# A nanobody against a bacterial ArsR-type helix-turn-helix protein

A single tryptophan, the only one in this bacterial HTH ArsR-type domain-containing protein, marked one end of the binding site. It sat in a loop, and most of the remaining site lay along two helices that mixed charged and nonpolar residues. Every structure and binding effect described here was predicted by computation, and none was measured in a laboratory.

Target sequence: MKKTASAFKAIGEPNRLKIVELLSSGEKCVCEIEAALDLPQNLVSHHLRVLREADLITVCCEAQWKHYSLNKKSINSLAKNLQNLTHKKCSNISPRKSCTL

Starting nanobody: EVQLVESGGGLVQPGGSLRLSCAASGRTNGIGLLGWYRQAPGKGRELVAGIIIRRGRIGYADSVKGRFTISRDNAKNTLYLQMNSLRPEDTAVYYCAFLKVERTDDSVSGDYYWGQGTLVTVSS

A model of the two together, with the target as the first chain:
């Protein structure tokens, strides 16, 4: 639960959500992310660090540029955790029937 | 919508120079990146030099710093790459690209427009 809350905190910032959306179409280097967000590189780097520390993106340092990609496994797990809250079965002894949908 | 045409590639000896040109048709202003990418045989396509359009900030890959210079002529809608002190490892197909960014209050997307590429071969 604490990891889930930390992940929502990380993605719940407008610029960080935009970075996640931008990376949904493939990996990008910091220069391409900076261009897309129209923000100074130091601010972009801060946001990337927050997302990386929350395990929502991964970094590859193989090339001359650091390349950032979505951590799809972590993002899918986050989405599943949220969906599980709406799909849990209700107790059959409950007087309310709304949970049976 | 945006078309990019590269020219200036060719065969050159180590230590030589080439100047690549990229003529753009269509608008290349707004938010995004104009850049030169290269793809060596058996490798992925990588950014070599780029201009962040709105800020004018220029970046270079470490392997080309001090040897390559990117520039833009807005009046001619043309992007250039001056390549000096060429080495055999610079051999690649060079692509001009426009990473065009569309932004709204709620969303951001970036699409690449690529040229067809121009071959640079550095060989003795």
């Amino acid at each position: 639960m604490k990891k889930t809350a930390s992940a929502f905190k990380a993605i719940g910032e407008p610029n960080r959500l935009k970075i996640v959306e931008l990376l949904s179409s493939g990996e990008k280097c910091v220069c391409e992310i900076e261009a897309a967000l129209d923000l100074p590189q130091n601010l972009v780097s801060h946001h990337l660090r927050v997302l990386r520390e929350a395990d929502l993106i991964t970094v590859c340092c193989e090339a001359q540029w650091k390349h950032y990609s979505l951590n799809k496994k972590s993002i899918n797990s986050l989405a599943k955790n949220l969906q599980n809250l709406t799909h849990k079965k209700c107790s059959n002894i409950s007087p309310r029937k709304s949970c049976t949908l | 919508e945006v078309q990019l045409v590269e020219s200036g590639g060719g065969l050159v000896q180590p230590g030589g120079s080439l100047r690549l040109s990229c003529a753009a048709s269509g608008r290349t202003n707004g938010i995004g990146l104009l850049g030169w990418y290269r793809q060596a045989p058996g490798k992925g396509r990588e950014l070599v030099a780029g201009i962040i359009i709105r800020r004018g900030r220029i970046g270079y890959a470490d392997s080309v710093k001090g040897r390559f210079t990117i520039s833009r002529d807005n009046a001619k809608n043309t992007l250039y790459l001056q390549m000096n002190s060429l080495r055999p490892e610079d051999t690649a197909v060079y692509y001009c690209a426009f990473l065009k960014v569309e932004r709204t209050d709620d969303s951001v997307s970036g699409d690449y427009y690529w040229g067809q590429g121009t071959l640079v071969t550095v060989s003795s």

Positions were counted sequentially along each chain, without an antibody numbering scheme. The nanobody's framework lay against that tryptophan, W65, and the adjacent target residue Q64, while its three binding loops, CDR1 to CDR3, covered the helices. All swaps were made in the nanobody. Each mutant was built from and compared with the reference, the best design up to that point.

## The acidic helix and its neighbours

The first mutant carried R to K at position 57 in CDR2 and Y to F at position 112 in CDR3. R57 had formed a salt bridge with target E34, and Y112 a hydrogen bond with target E32. The pair was predicted to be tolerated, leaving the reference unchanged. K57 kept the bridge and added a hydrogen bond to target Q41, F112 rested against E32, and binder L33 and I52 lost contact with target C31. Preserving the charge and the ring probably limited the disturbance.

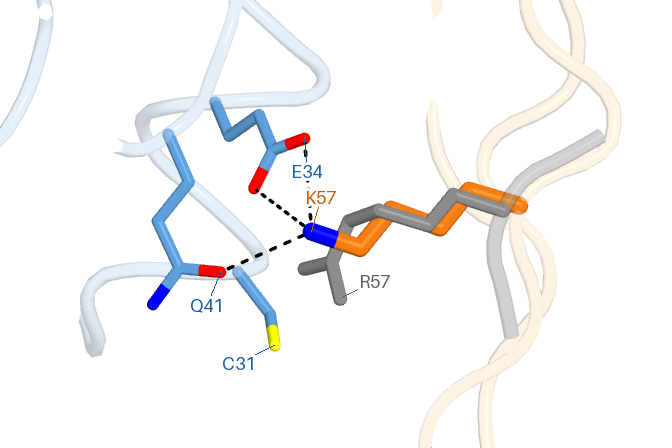
R to K at position 57 near target C31, E34 and Q41, with the old side chain gray, the new one orange and target residues blue. Only one of the repeated predictions is pictured each time, with dashes for its possible hydrogen bonds; a bond that most other predictions lack is treated as absent in the text.

Next came R to H at position 54, R to Y at positions 57 and 103, and Y to L at position 112. R54 and R57 had paired with target D38 and E34, R103 had bonded to the backbone of target L37, and Y112 to target E32. This combination was predicted to be severely damaging. No reliable binding arrangement emerged, perhaps because both CDR2 salt bridges were removed together.

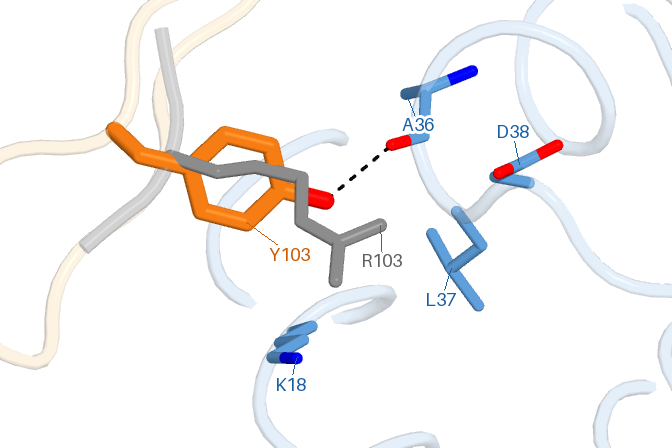
R to Y at position 103, with target K18, A36, L37 and D38.

Another mutant combined R to Q at position 55, L to P at position 99, S to D at position 109 and Y to V at position 112. In that order, the old residues had lain against target P40, leaned on E32, grazed L22 and hydrogen-bonded to E32. Severe damage was predicted, and the nanobody could not be placed with confidence. Proline might have distorted the base of CDR3, though no swap could be singled out.

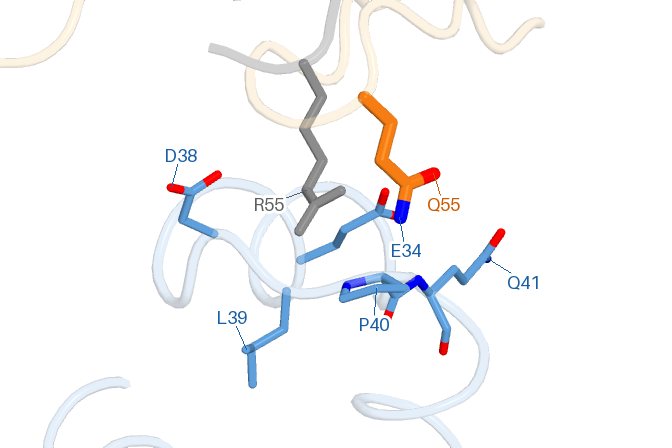
R to Q at position 55, laid onto the earlier design's pose, with target E34, D38, L39, P40 and Q41.

R to N at position 54 was paired with L to K at position 99, replacing the salt bridge partner of target D38 and a leucine beside target E32. These swaps were predicted to be highly damaging, and the modelled complex was too uncertain to yield contacts. Losing the bridge or putting a charge in a partly enclosed spot could each have contributed.

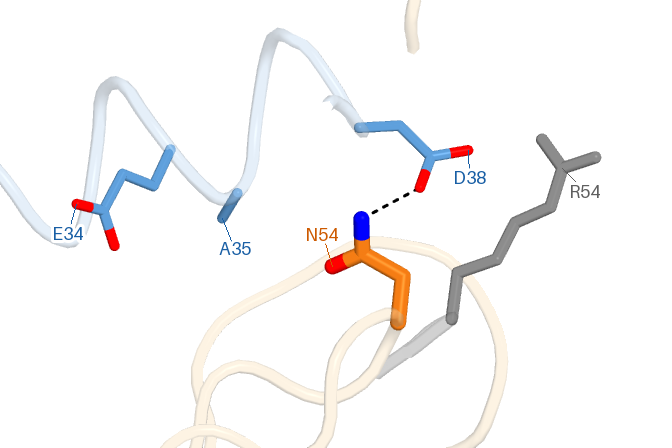
R to N at position 54, with target E34, A35 and D38.

## The tip of CDR3

R to N at position 103 came with D to E at position 105. R103 had bonded to the backbone of target L37 while sitting near the likewise positive target K18, which D105 only brushed. The mutant was predicted to be advantageous and became the reference. N103 hydrogen-bonded to K18 and the backbone of target A36, E105 stayed peripheral, and R57 no longer lay snugly against target E34. Trading repulsion for a hydrogen bond seemed the likeliest explanation, although the two swaps were not separated.

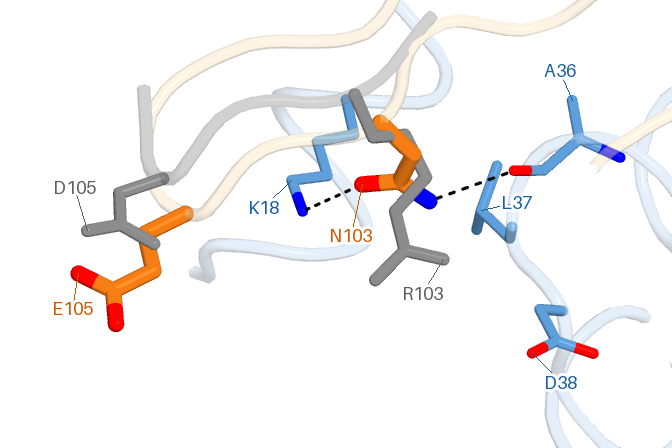
R to N at position 103 and D to E at position 105, with target K18, A36, L37 and D38.

S to R at position 107 replaced a serine that had just reached target K18 and E21. The prediction was that this would be tolerated, and the reference stood. R107 lay against E21 and formed a salt bridge with it. An exposed ion pair may have earned little more than it cost in lost hydration and side-chain freedom.

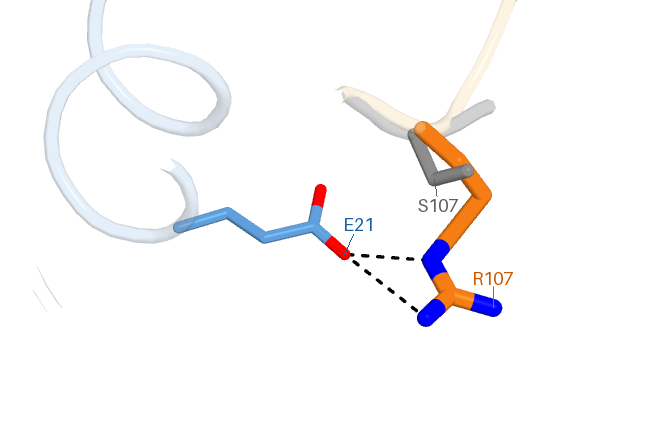
S to R at position 107, with target E21.

## The helix face and the loops around it

In CDR2, I to A at position 52 shortened a side chain that had covered target C31, E34 and A35. The swap was predicted to be damaging. A52 reached only A35, and a new hydrogen bond from binder N103 to the backbone of target L37 did not compensate. The isoleucine had probably filled space that a methyl group could not.

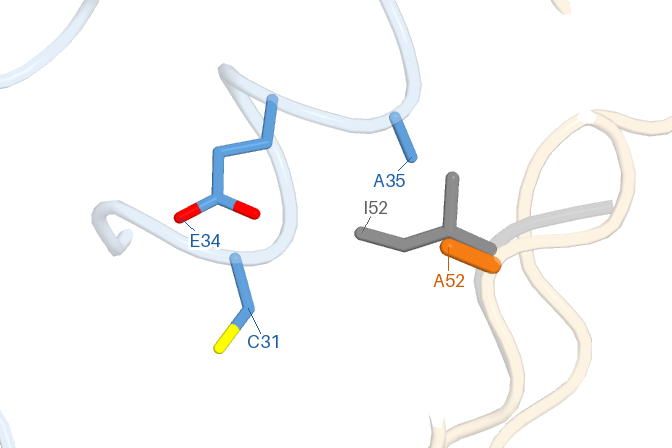
I to A at position 52, with target C31, E34 and A35.

I to F at position 31 in CDR1 accompanied Y to D at position 112. I31 had rested on target A36, while Y112 in this reference lay against target K28 and E32 and hydrogen-bonded to the latter. Together they were predicted to be damaging. F31 touched target D38 instead, as did binder R55, and D112 had no lasting contact. A short acid was plausibly a poor substitute for a ring beside a glutamate.

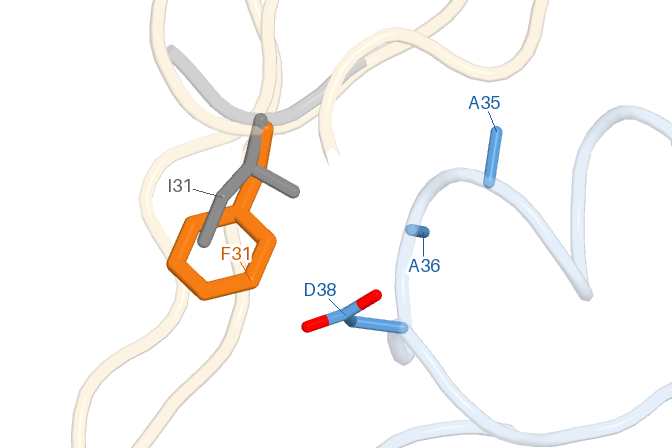
I to F at position 31, with target A35, A36 and D38.

I to D at position 52 was tried with D to Y at position 106. I52 had spanned target C31, E34 and A35, and D106 had skimmed target E21. A damaging effect was predicted. D52 retained only A35, Y106 remained marginal, and binder R55 gained contact with target D38. The aspartate likely gave up nonpolar coverage while bringing negative charge near E34.

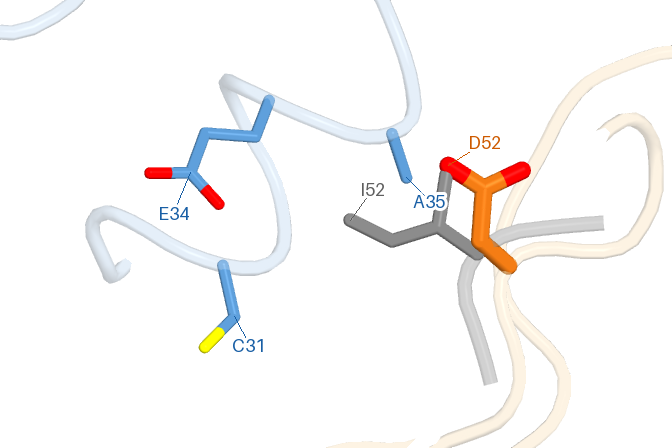
I to D at position 52, with target C31, E34 and A35.

One mutant brought together G to I at position 59, E to D at position 105, S to P at position 107 and Y to G at position 112. G59 had grazed target W65, E105 and S107 had brushed the target's K18 helix, and Y112 had engaged target K28 and E32. The set was predicted to be severely damaging. I59 met target C31 and W65, and R57 bonded to target Q41, but all three new CDR3 residues lacked stable contacts. N103 also lost both hydrogen bonds and I52 left C31. Proline and glycine may have reshaped CDR3.

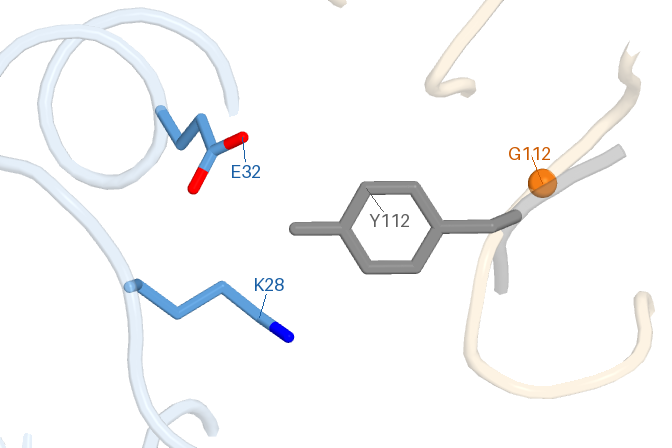
Y to G at position 112, with target K28 and E32.

Within CDR3, N to D at position 103 joined T to D at position 104, S to H at position 107 and S to L at position 109. N103 had bonded to target K18 and A36, T104 had made a backbone hydrogen bond with K18, and the serines had skirted target K18, E21 and L22. This mutant was predicted to be damaging. D103 formed a salt bridge with K18 and H107 bonded to E21, but the A36 bond vanished, and D104 and L109 held no contacts. Aspartate lacks the amide that can donate to a backbone carbonyl, which may have mattered.

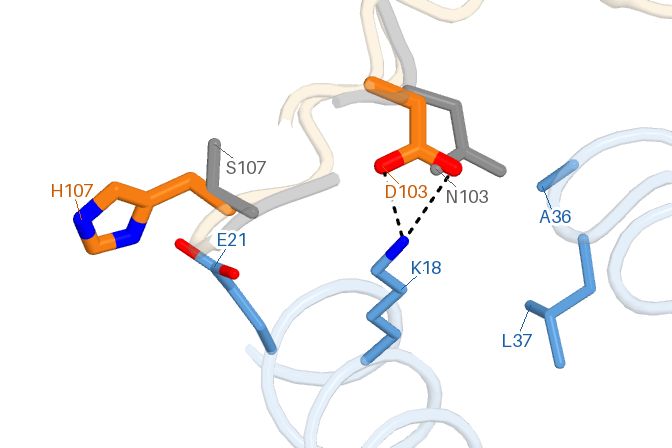
N to D at position 103 and S to H at position 107, with target K18, E21, A36 and L37.

G to K at position 32 in CDR1 was combined with T to S at position 104. G32 had hardly reached target A35, and T104 had made its backbone bond with target K18. The two were predicted to be damaging. S104 kept that bond, K32 lay on A35, and binder L33 and V108 gained contact with target E32 and L37, respectively. However, L99 and Y112 no longer pressed against E32, suggesting that the fit had shifted.

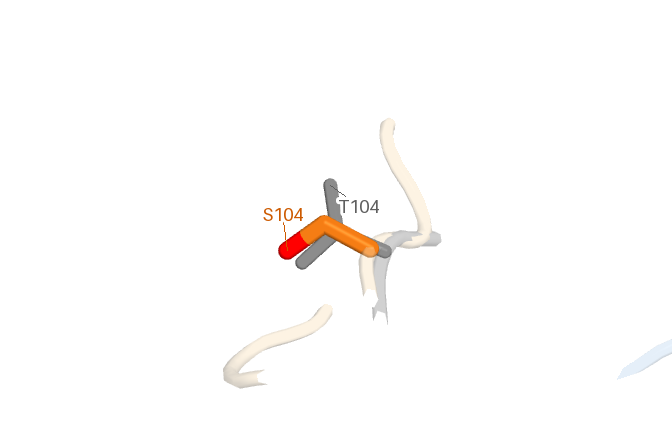
T to S at position 104, with no target residue near enough to be drawn.

Y to S at position 112 removed the ring that had touched target K28 and hydrogen-bonded to target E32. On its own, this was predicted to be damaging. S112 had no persistent contact despite retaining a hydroxyl. Since phenylalanine had been tolerated in a double mutant, the ring's reach and surface appeared to matter more than the hydroxyl.

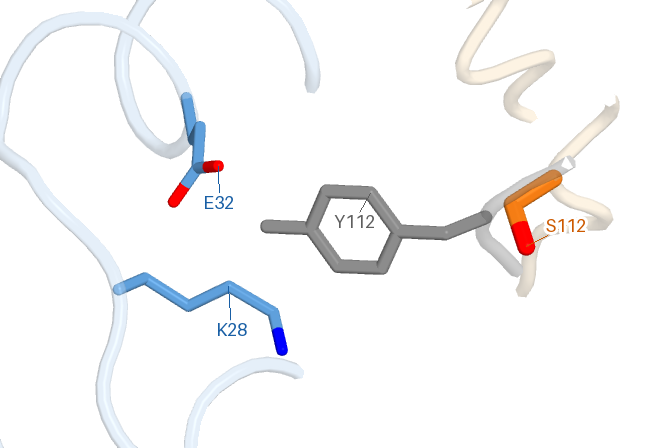
Y to S at position 112, with target K28 and E32.

I to Y at position 52 enlarged the side chain lying over target C31, E34 and A35. The predicted effect was severely damaging. Y52 still touched all three, so the contacts did not explain the result, though crowding by the ring was a possibility.

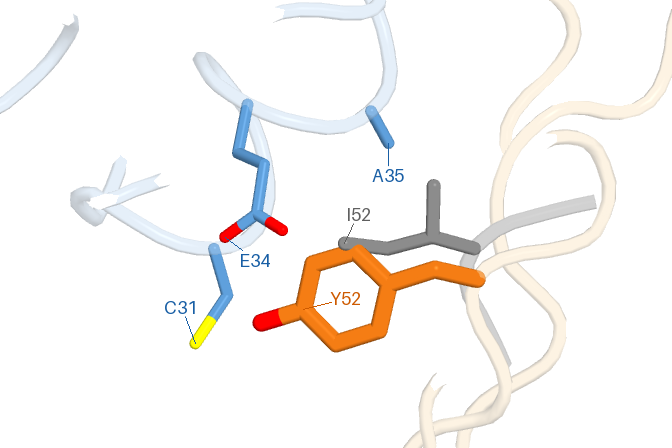
I to Y at position 52, with target C31, E34 and A35.

## CDR3 and CDR2 along the two helices

G to A at position 110 added a methyl group where CDR3 had lightly touched target L22 and S25. It was predicted to be advantageous, and this mutant became the reference. A110 only grazed target L22 and K28, so contacts offered little explanation. Alanine may have steadied the loop by restricting its backbone.

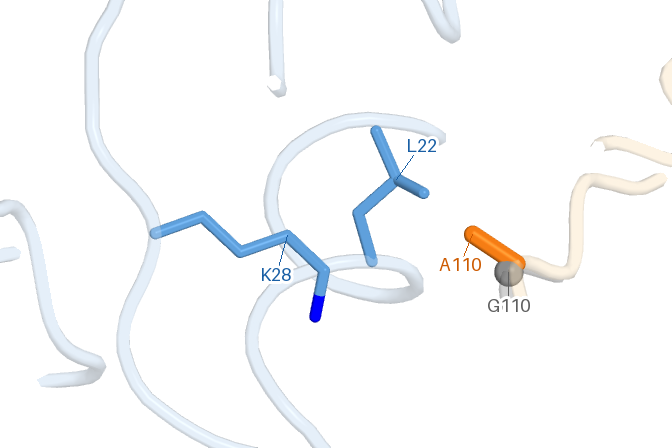
G to A at position 110, with target L22 and K28.

A further mutant held R to H at position 54, L to M at position 99, N to M at position 103 and E to R at position 105. R54 had paired with target D38, L99 had leaned on target E32, N103 had bonded to target K18 and A36, and E105 had brushed K18. The combination was predicted to be damaging. H54 touched D38 without a salt bridge, M99 covered E32 and A36, M103 lay on target L37, and R105 made a backbone bond with K18. Binder V108 and Y112 loosened against target E21 and E32. The lost polar interactions at 54 and 103 probably outweighed the gains.

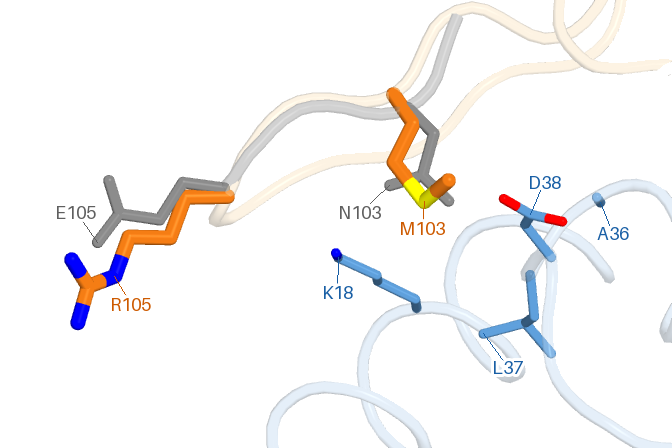
N to M at position 103 and E to R at position 105, with target K18, A36, L37 and D38.

I to Y at position 52 returned, now with R to K at position 55. I52 had covered target C31, E34 and A35, and R55 had formed a salt bridge with target D38 while resting on P40. This pair was predicted to be highly damaging. Y52 kept those contacts and added a hydrogen bond to E34, whereas K55 made none consistently. Tyrosine alone had already been as costly in broad terms, so the lysine's share was unclear.

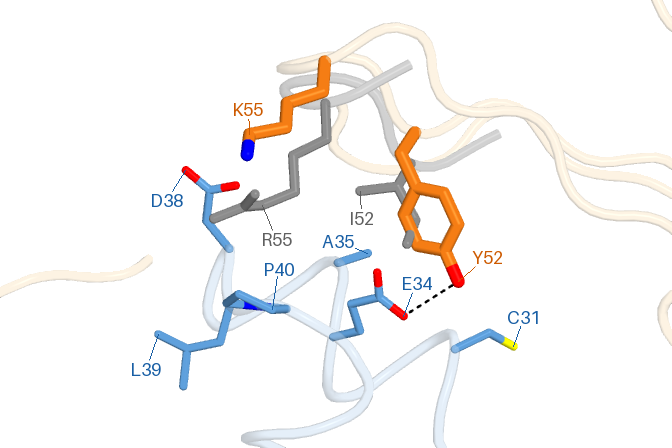
I to Y at position 52 and R to K at position 55, with target C31, E34, A35, D38, L39 and P40.

L to M at position 99 was also tried with E to S at position 102, D to E at position 106 and V to I at position 108. L99 had leaned on target E32, E102 had no regular partner, and D106 had skimmed target E21. V108 had lain against target K18, E21 and L22, with a backbone bond to E21. The mutant was predicted to be advantageous and became the reference. I108 kept all of those interactions and extended to target A36 and L37, while the other new residues behaved much like their predecessors. Binder I31 gained contact with A36, and Y112 lay less closely against E32. Better filling between the helices was a plausible cause, but no mutant isolated it.

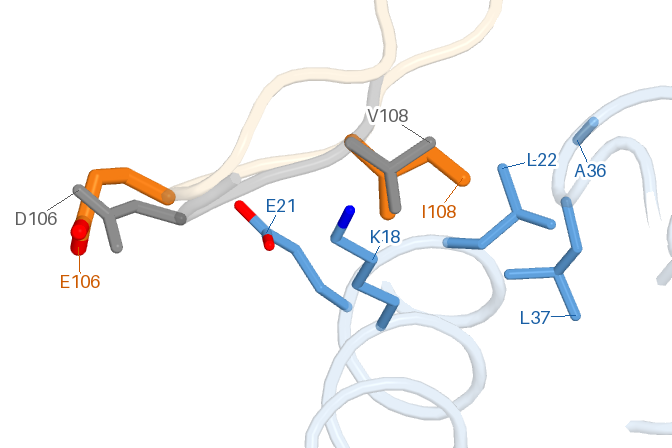
V to I at position 108 and D to E at position 106, with target K18, E21, L22, A36 and L37.

## What this target wanted

That mutant was the best design overall, with a confidently modelled interface and a large predicted advantage over the start. It carried M99, S102, N103, E105, E106, I108 and A110, all in CDR3.

Final nanobody: EVQLVESGGGLVQPGGSLRLSCAASGRTNGIGLLGWYRQAPGKGRELVAGIIIRRGRIGYADSVKGRFTISRDNAKNTLYLQMNSLRPEDTAVYYCAFMKVSNTEESISADYYWGQGTLVTVSS

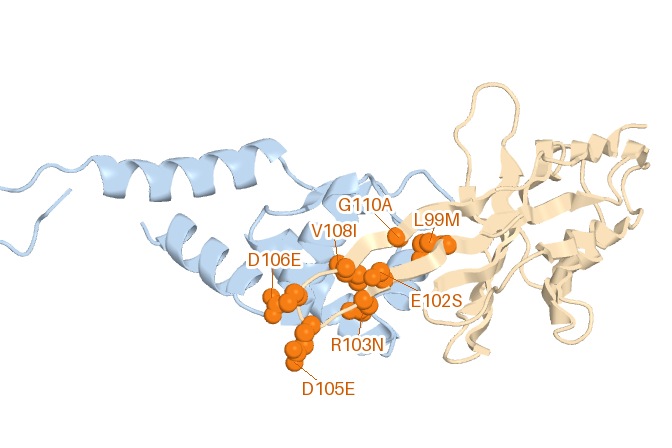
The final complex, with the target pale blue, the binder pale orange and side chains that differ from the start as orange spheres.

The predictions favored medium-sized nonpolar side chains on the helices: I52 over target E34 and A35, I108 between target L22 and L37, and leucine or methionine at 99 beside target E32. They favored an aromatic ring at 112, a neutral amide at 103 linking target K18 and A36, and alanine over glycine at 110. Positive residues at 54, 55 and 57 suited the target's acidic E34 and D38, although these were only varied alongside other swaps. Framework Y37 on target E32, and L47, A61 and S63 around target Q64 and W65, also carried the interface but went untested.

The predictions argued against a small, acidic or aromatic residue at 52, loss of the ring at 112, and probably proline in CDR3 or a positive charge at 103. Additional polar contacts, whether at the rim or from an ill-fitting side chain, did not by themselves improve predicted binding.